The surface that the binder covers is mostly helical, with a cluster of arginines beside a hydrophobic stretch, bordered by strands and a loop. It belongs to a Type I restriction enzyme R protein N-terminal domain-containing protein from Nitrospirota, and the binder is a three-helix minibinder of 68 residues.

Target sequence: MEEREKLVREKILEEEFIDRMHLSGVKMKVLEMLTKEKMFDPADIEIDPEFRLTLGDSEFVASIDFIVNCHSVSFMVMRCATAIESWERYIVSFARVIKDYQIPYAVVTDGDKARIIDVLKGTLAGESINRIFNKEEVLEKIKDFKKVPCPSNRLEREKRIVYAFEGIKCPTQEDPGD

Starting binder sequence: GMTKKEKRERKIKVVKKIDKLYASDDYDNDEIDKIYLKAFKELLELMLAKYKFSEENKKKIEKIIKAL

Computed backbone of the complex, before any changes:
Amino acid sequence: MEEREKLVREKILEEEFIDRMHLSGVKMKVLEMLTKEKMFDPADIEIDPEFRLTLGDSEFVASIDFIVNCHSVSFMVMRCATAIESWERYIVSFARVIKDYQIPYAVVTDGDKARIIDVLKGTLAGESINRIFNKEEVLEKIKDFKKVPCPSNRLEREKRIVYAFEGIKCPTQEDPGD
Amino acid sequence: GMTKKEKRERKIKVVKKIDKLYASDDYDNDEIDKIYLKAFKELLELMLAKYKFSEENKKKIEKIIKAL
Repeated sequence: MEEREKLVREKILEEEFIDRMHLSGVKMKVLEMLTKEKMFDPADIEIDPEFRLTLGDSEFVASIDFIVNCHSVSFMVMRCATAIESWERYIVSFARVIKDYQIPYAVVTDGDKARIIDVLKGTLAGESINRIFNKEEVLEKIKDFKKVPCPSNRLEREKRIVYAFEGIKCPTQEDPGD
Repeated sequence: GMTKKEKRERKIKVVKKIDKLYASDDYDNDEIDKIYLKAFKELLELMLAKYKFSEENKKKIEKIIKAL
């Protein structure tokens, strides 16, 4: 039993490394799509930004893969994930809590599929990579954009959802080896 | 025992099932949010019971569970 547990832990660590390499490839593919196909200026894309959040007595750091900005507005947050359907509620909560206004669009993608969510409405805005807005579409949408803060009676709950996913991200303990 | 791939697939399956509580993409439902957070708390508790974490990460997850 203990020998089998050591073997399982060793395989877990190996597969965790492989998963990180695959996700890194997805992230680079998505960044290339944003700059080369969607025509965003690289200077308008925040990569791996971190945000310090306060929830009751707790303080924590949350991060995301990309934030796409336009004219000093954070317009779209993006999560690169292999199981995109498992991150939709998370990305909406993230978009609602990291600024003093709700970022209006949230995207989860694995580089092939995508889900685009209208954060202010709390509803699906589109499916597929083709529905991720390009720069021209963002420029048009931002003309009438007004910053809308997350309602104060919802803010704490939205932060709890973000915080819960920080637990999911925690790696298991590495087996020290014999 | 389960492989890391099997553990990840099980975790993703549970998270996906929890996400289905938001049928028809209704991300503004307060009652569903409460059920969602309760289910996530149980998932984190299961992770602590089933997997080994460093002392630092164990404390981090315990802190999250207490805040949910």

At the start, binder Asp28, Asp30 and Asp33 form salt bridges with the cluster of target Arg89, Arg96, Arg154 and Arg157, while the binder's second and third helices cover the target from Arg160 to Cys170. Each mutant is made from, and compared with, the current lead, meaning the best design so far. All structures and outcomes here are computed predictions, untested by experiment.

## Mutant 1: Lys63 to Val

Predicted affinity for the target is maintained after Lys63 to Val. The lysine, in the binder's third helix, rests against target Ser58, whereas valine only grazes target Ser58 and Tyr163. Hydrogen bonds from binder Lys11 and Tyr22 also disappear, apparently at little cost. The starting design remains the current lead.

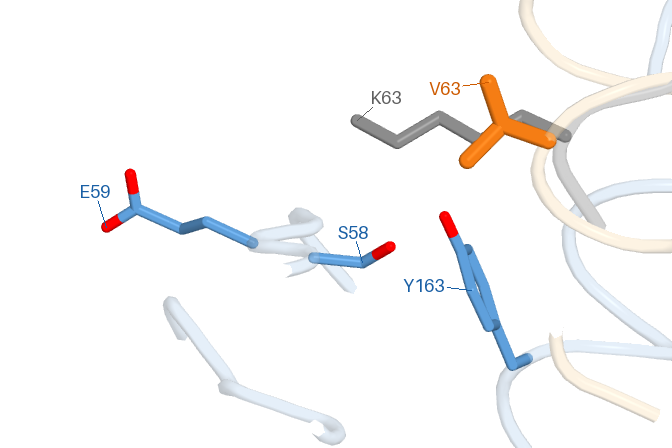
Binder Lys63 to Val, with the old side chain in gray, the new one in orange, and target Ser58, Glu59 and Tyr163 in blue. Here and below, any dashes link polar atoms that lie close in one sampled model; the text goes by what most predictions agree on, which may be fewer bonds.

## Mutant 2: Lys16 to Tyr

The modelled grip of the Lys16 to Tyr mutant neither tightens nor loosens. This first-helix lysine only brushes target Ser86, and the tyrosine finds no lasting partner, although the binder shifts on the target. An aromatic ring probably offers little without a surface to lie against. The substitution is dropped.

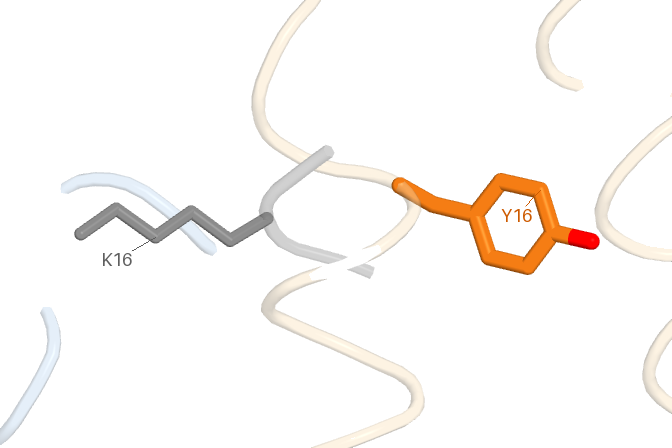
Binder Lys16 to Tyr, with the old binder laid onto the new pose and no target residue near enough to draw.

## Mutant 3: Tyr51 to Phe

Were the binder to take on Tyr51 to Phe, the expected result would be no change in binding. This loop residue touches target Thr172 with or without its hydroxyl. In a shifted pose, phenylalanine also reaches target Arg9 and Ile12, while binder Lys11 and Val15 lose their contacts, so gains and losses may cancel. Tyrosine stays.

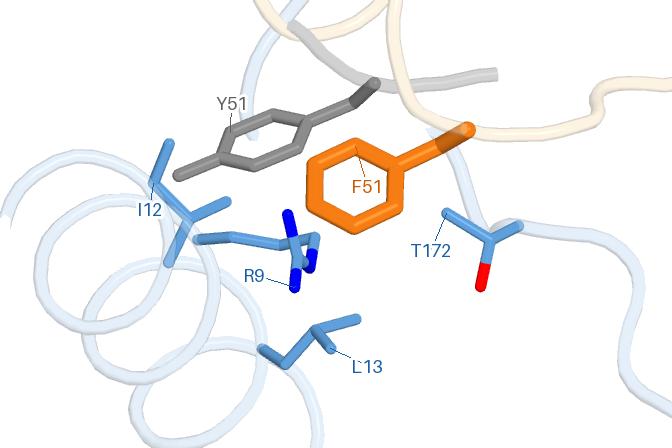
Binder Tyr51 to Phe, with target Arg9, Ile12, Leu13 and Thr172.

## Mutant 4: Ile64 to Ala

For binding to the target, Ile64 to Ala is predicted to be detrimental. Isoleucine extends from the third helix to target Tyr163 and Glu166, but alanine's methyl group scarcely reaches target Tyr163 and Ala164. The binder shifts, gaining contacts through its Ile61 and Lys63 and losing those of its Lys11 and Val15. Poorer packing at position 64 is a likely cause, and isoleucine is retained.

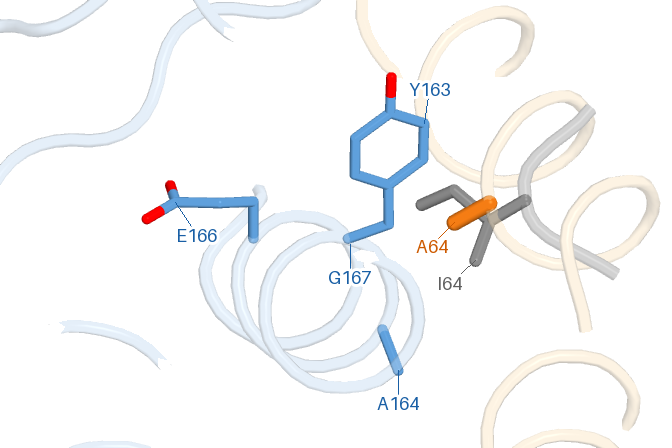
Binder Ile64 to Ala, with target Tyr163, Ala164, Glu166 and Gly167.

## Mutant 5: Leu37 to Tyr

Computed affinity decreases sharply following Leu37 to Tyr. The second-helix leucine nestles against target Arg157, Arg160 and Ile161; arginines, though charged at the tip, have hydrocarbon stems that suit such packing. The tyrosine mutant cannot be placed reliably on the target, so a poor fit for its larger ring is only an inference. Leucine stays.

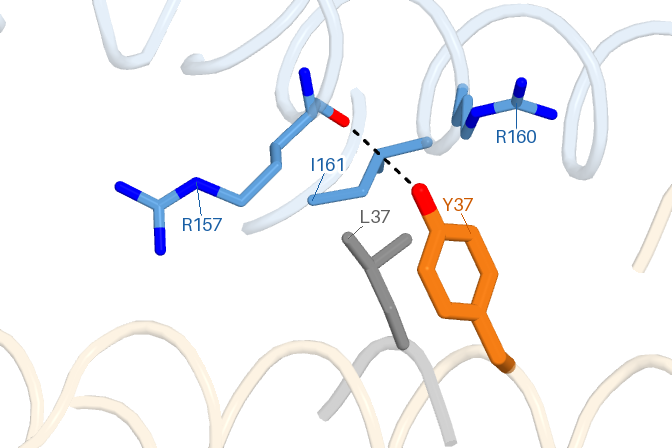
Binder Leu37 to Tyr, with target Arg157, Arg160 and Ile161.

## Mutant 6: Asp25 to Gly

The predicted grip tightens with Asp25 to Gly. In the loop after the first helix, aspartate forms a salt bridge with target Arg115 and touches target Leu124, but also sits near the like charge of target Glu88. Glycine instead makes a hydrogen bond with that leucine, backbone to backbone. The pose shifts, giving binder Asp19 a hydrogen bond to target Ser86, while binder Lys11 and Val15 lose their contacts.

Relief of repulsion and a closer backbone approach may outweigh the lost salt bridge. This mutant becomes the current lead.

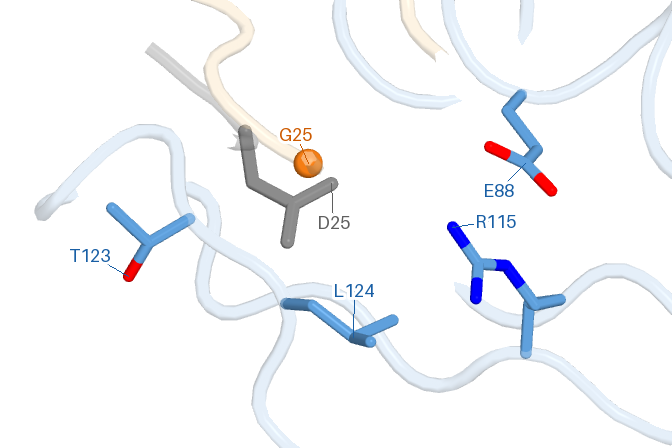
Binder Asp25 to Gly, with target Glu88, Arg115, Thr123 and Leu124.

## Mutant 7: Arg8 to Lys and Ile64 to Met

Were the binder to adopt both Arg8 to Lys and Ile64 to Met, the predicted result would be a large loss of binding. In the present pose, neither residue at position 8, in the first helix, holds a steady contact. Methionine keeps isoleucine's contacts with target Tyr163 and Glu166 and adds target Gly167.

The contacts do not explain the loss. Methionine's flexibility could carry a cost, but neither substitution is tested alone, and both are discarded.

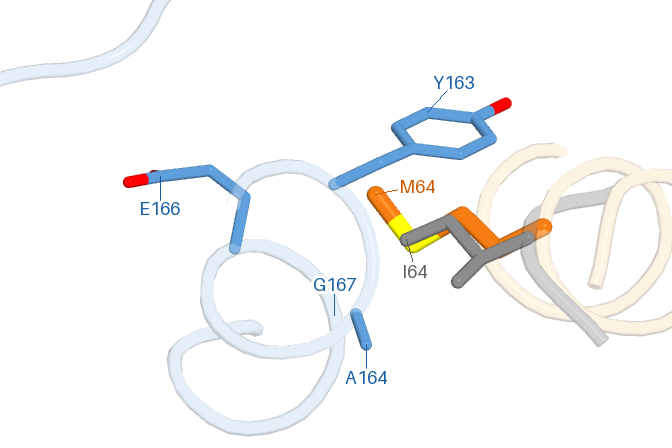
Binder Ile64 to Met, with target Tyr163, Ala164, Glu166 and Gly167.

## Mutant 8: Tyr22 to Gly

Tyr22 to Gly is beneficial for modelled binding. The tyrosine, late in the first helix, leans on target Arg89, whereas glycine forms a hydrogen bond between its own backbone and that arginine's. Binder Ala23 now meets target Glu85, and the backbone of binder Tyr27 bonds to target Arg96, although some contacts elsewhere lapse. Removing the ring plausibly lets this segment settle closer. Gly22 joins Gly25 in the current lead.

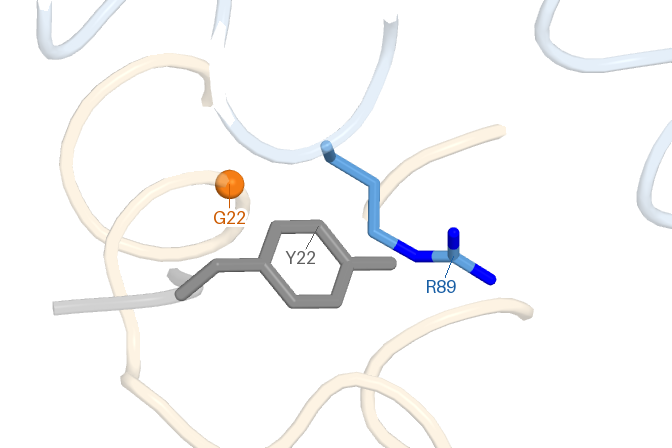
Binder Tyr22 to Gly beside target Arg89, with the old binder laid onto the new pose.

## Mutant 9: Phe53 to Leu

Relative to the current lead, predicted affinity holds steady after Phe53 to Leu. The phenylalanine, in the loop before the third helix, covers target Cys170, Pro171 and Thr172, of which leucine keeps only the threonine. The ring's wider reach therefore seems to add little. The substitution is not carried forward.

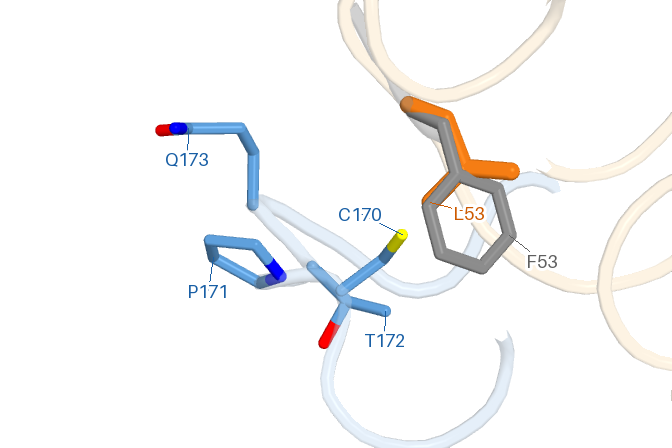
Binder Phe53 to Leu, with target Cys170, Pro171, Thr172 and Gln173.

## Mutant 10: Leu37 to His

The computed grip of the Leu37 to His mutant loosens greatly. Histidine keeps contact with target Arg160 but loses target Arg157 and Ile161. Binder Asp30 and Asp33 also stop packing against target Arg157, and Asp33 loses its salbridge to it. Together with the tyrosine result, this suggests that leucine's aliphatic shape both fits the site and supports the neighbouring charge pairs. Leucine is retained.

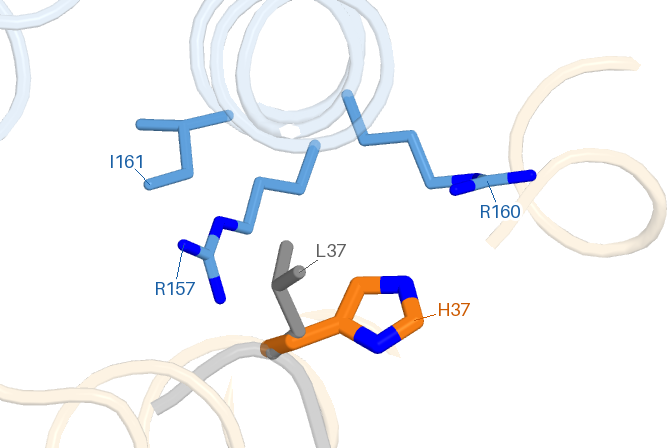
Binder Leu37 to His, with target Arg157, Arg160 and Ile161.

## Mutant 11: Gly25 to Lys

Taking on Gly25 to Lys would bring a large loss of predicted binding. Glycine now lies lightly along target Gly122, Thr123 and Leu124. Lysine places a positive charge near target Arg115, and binder Tyr27 loses its backbone hydrogen bond to target Gly122. Both aspartate and lysine meet a like charge here, which may be why having no side chain works better. Glycine stays.

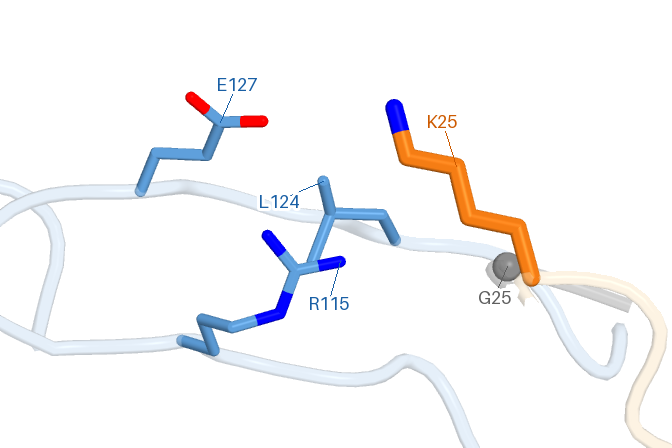
Binder Gly25 to Lys, with target Arg115, Leu124 and Glu127.

## Mutant 12: Met47 to Leu

For binding, Met47 to Leu is predicted to be neutral. Methionine, late in the second helix, lies against target Ile168, which the shorter leucine only skims. Close packing from this position appears dispensable, and the current lead is unchanged.

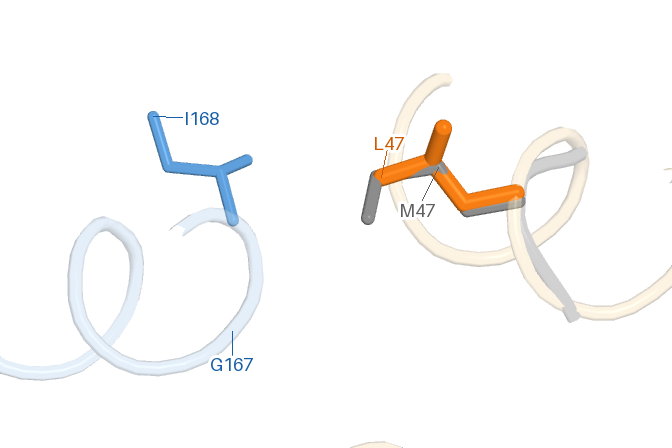
Binder Met47 to Leu, with target Gly167 and Ile168.

## Mutant 13: Tyr51 to Lys

Modelled affinity is maintained following Tyr51 to Lys. Lysine touches target Thr172, as tyrosine does and phenylalanine did earlier. Such different side chains faring alike suggests that this loop position asks for no particular chemistry. Tyrosine is kept.

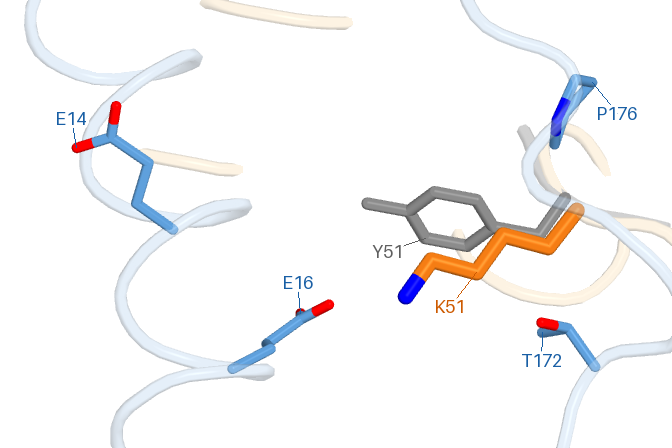
Binder Tyr51 to Lys, with target Glu14, Glu16, Thr172 and Pro176.

## Mutant 14: Leu68 to Asn

The grip of the Leu68 to Asn mutant is expected to loosen. Leucine, the binder's last residue, sits against target Arg160 and Ala164, while the polar asparagine makes only glancing contact with the arginine. Lost hydrophobic packing probably outweighs a new contact between binder Leu43 and target Ile168. The substitution is dropped.

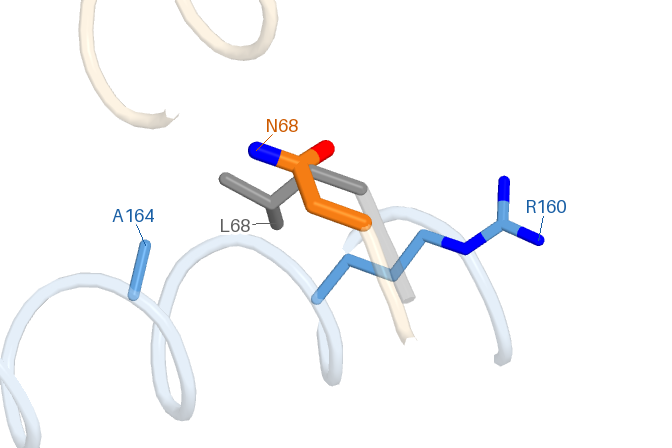
Binder Leu68 to Asn, with target Arg160 and Ala164.

## Mutant 15: Ala23 to Ser

Were the binder to take on Ala23 to Ser, predicted binding would improve. Both residues touch target Glu85 from the end of the first helix, but serine's backbone also makes a hydrogen bond to target Arg115. The backbone of binder Ala67 regains one to target Arg160. Neither bond uses the new hydroxyl, so the benefit may come from a subtle adjustment of fit. Ser23 enters the current lead.

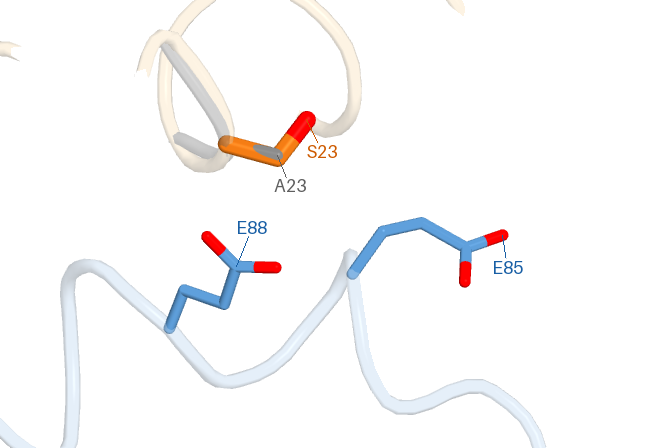
Binder Ala23 to Ser, with target Glu85 and Glu88.

## Mutant 16: Phe40 to Leu and Lys50 to Leu

Together, Phe40 to Leu and Lys50 to Leu are beneficial for computed binding. Both lie in the second helix. Leu40 keeps phenylalanine's contacts with target Ala164 and Phe165 but gives up target Ile168, while position 50 has no stable target contact before or after. Among other changes, binder Tyr36 reaches target Phe165, and binder Tyr27 trades a backbone hydrogen bond with target Gly122 for one with target Arg154.

A smaller residue at position 40 may help the helix seat itself, or Leu50 may stabilize the binder, but their effects cannot be separated. Both are carried forward.

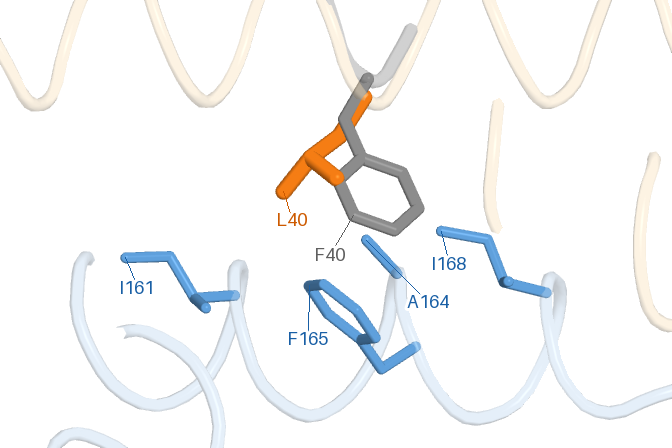
Binder Phe40 to Leu, with target Ile161, Ala164, Phe165 and Ile168.

## Mutant 17: Tyr51 to Phe

With the current lead as reference, predicted affinity is unchanged by Tyr51 to Phe. Either ring rests on target Thr172, so the hydroxyl seems as unimportant here as in the starting design. Tyrosine remains.

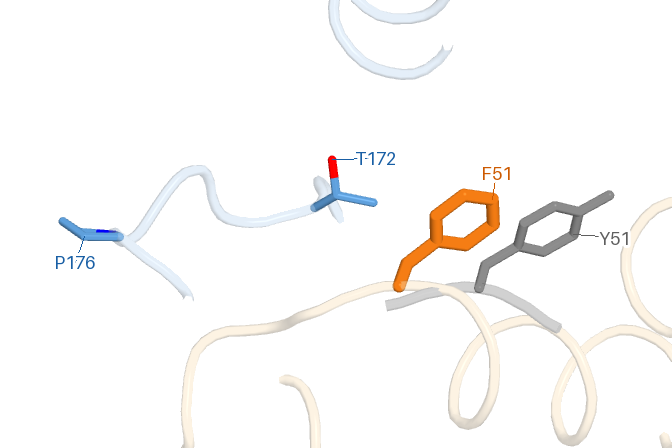
Binder Tyr51 to Phe, with target Thr172 and Pro176.

## Mutant 18: Lys52 to Asn

The modelled grip is neither tighter nor looser with Lys52 to Asn. This loop residue loses its salt bridge to target Asp178 but keeps its backbone hydrogen bond with target Gln173. A charge pair at the very end of the target chain may be too mobile to contribute much. The substitution is not adopted.

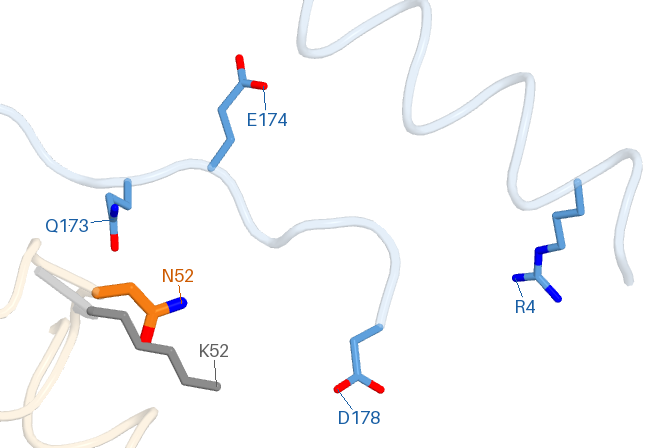
Binder Lys52 to Asn, with target Arg4, Gln173, Glu174 and Asp178.

## What this target wants from a binder

The best design overall is mutant 16, predicted to bind far better than the start. It carries Tyr22 to Gly, Ala23 to Ser, Asp25 to Gly, Phe40 to Leu and Lys50 to Leu.

Final binder sequence: GMTKKEKRERKIKVVKKIDKLGSSGDYDNDEIDKIYLKALKELLELMLALYKFSEENKKKIEKIIKAL

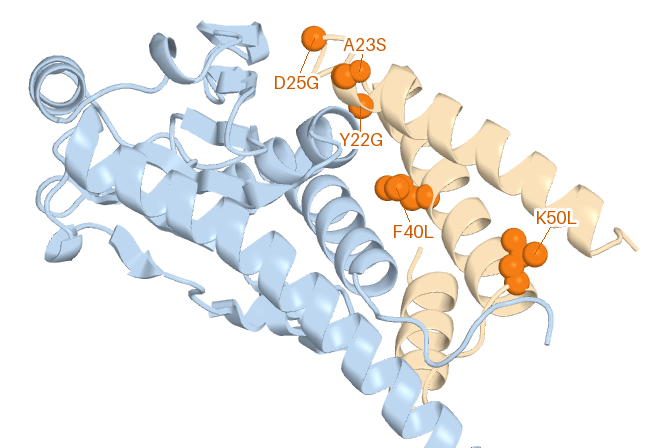
The final complex, with the target in pale blue, the binder in pale orange and side chains that differ from the start as orange spheres.

The predictions favor a binder that combines charge pairing with well-fitted hydrophobic packing. Binder Asp28, Asp30 and Asp33 engage the target's arginine cluster, binder Tyr27 bonds to target Glu88 and lies on target Val92 and Ile117, and binder Tyr36 covers target Arg89, Ile161 and Phe165. These positions are never varied, so their importance is inferred from contacts alone.

Along the target's hydrophobic stretch, the predictions favor branched aliphatic side chains: leucine at binder position 37 above all, isoleucine at 64 and leucine at 68. Leucines at 40 and 50 are supported only as a pair. Where the binder's first helix ends, small residues that allow backbone contact do best, namely glycine at 22 and 25 and serine at 23. Binder positions 16, 47, 51, 52, 53 and 63 tolerate the substitutions tried.

The predictions argue against tyrosine or histidine at binder position 37, a charge at 25, a bulky ring at 22, alanine at 64, asparagine at 68, and the combination of lysine at 8 with methionine at 64.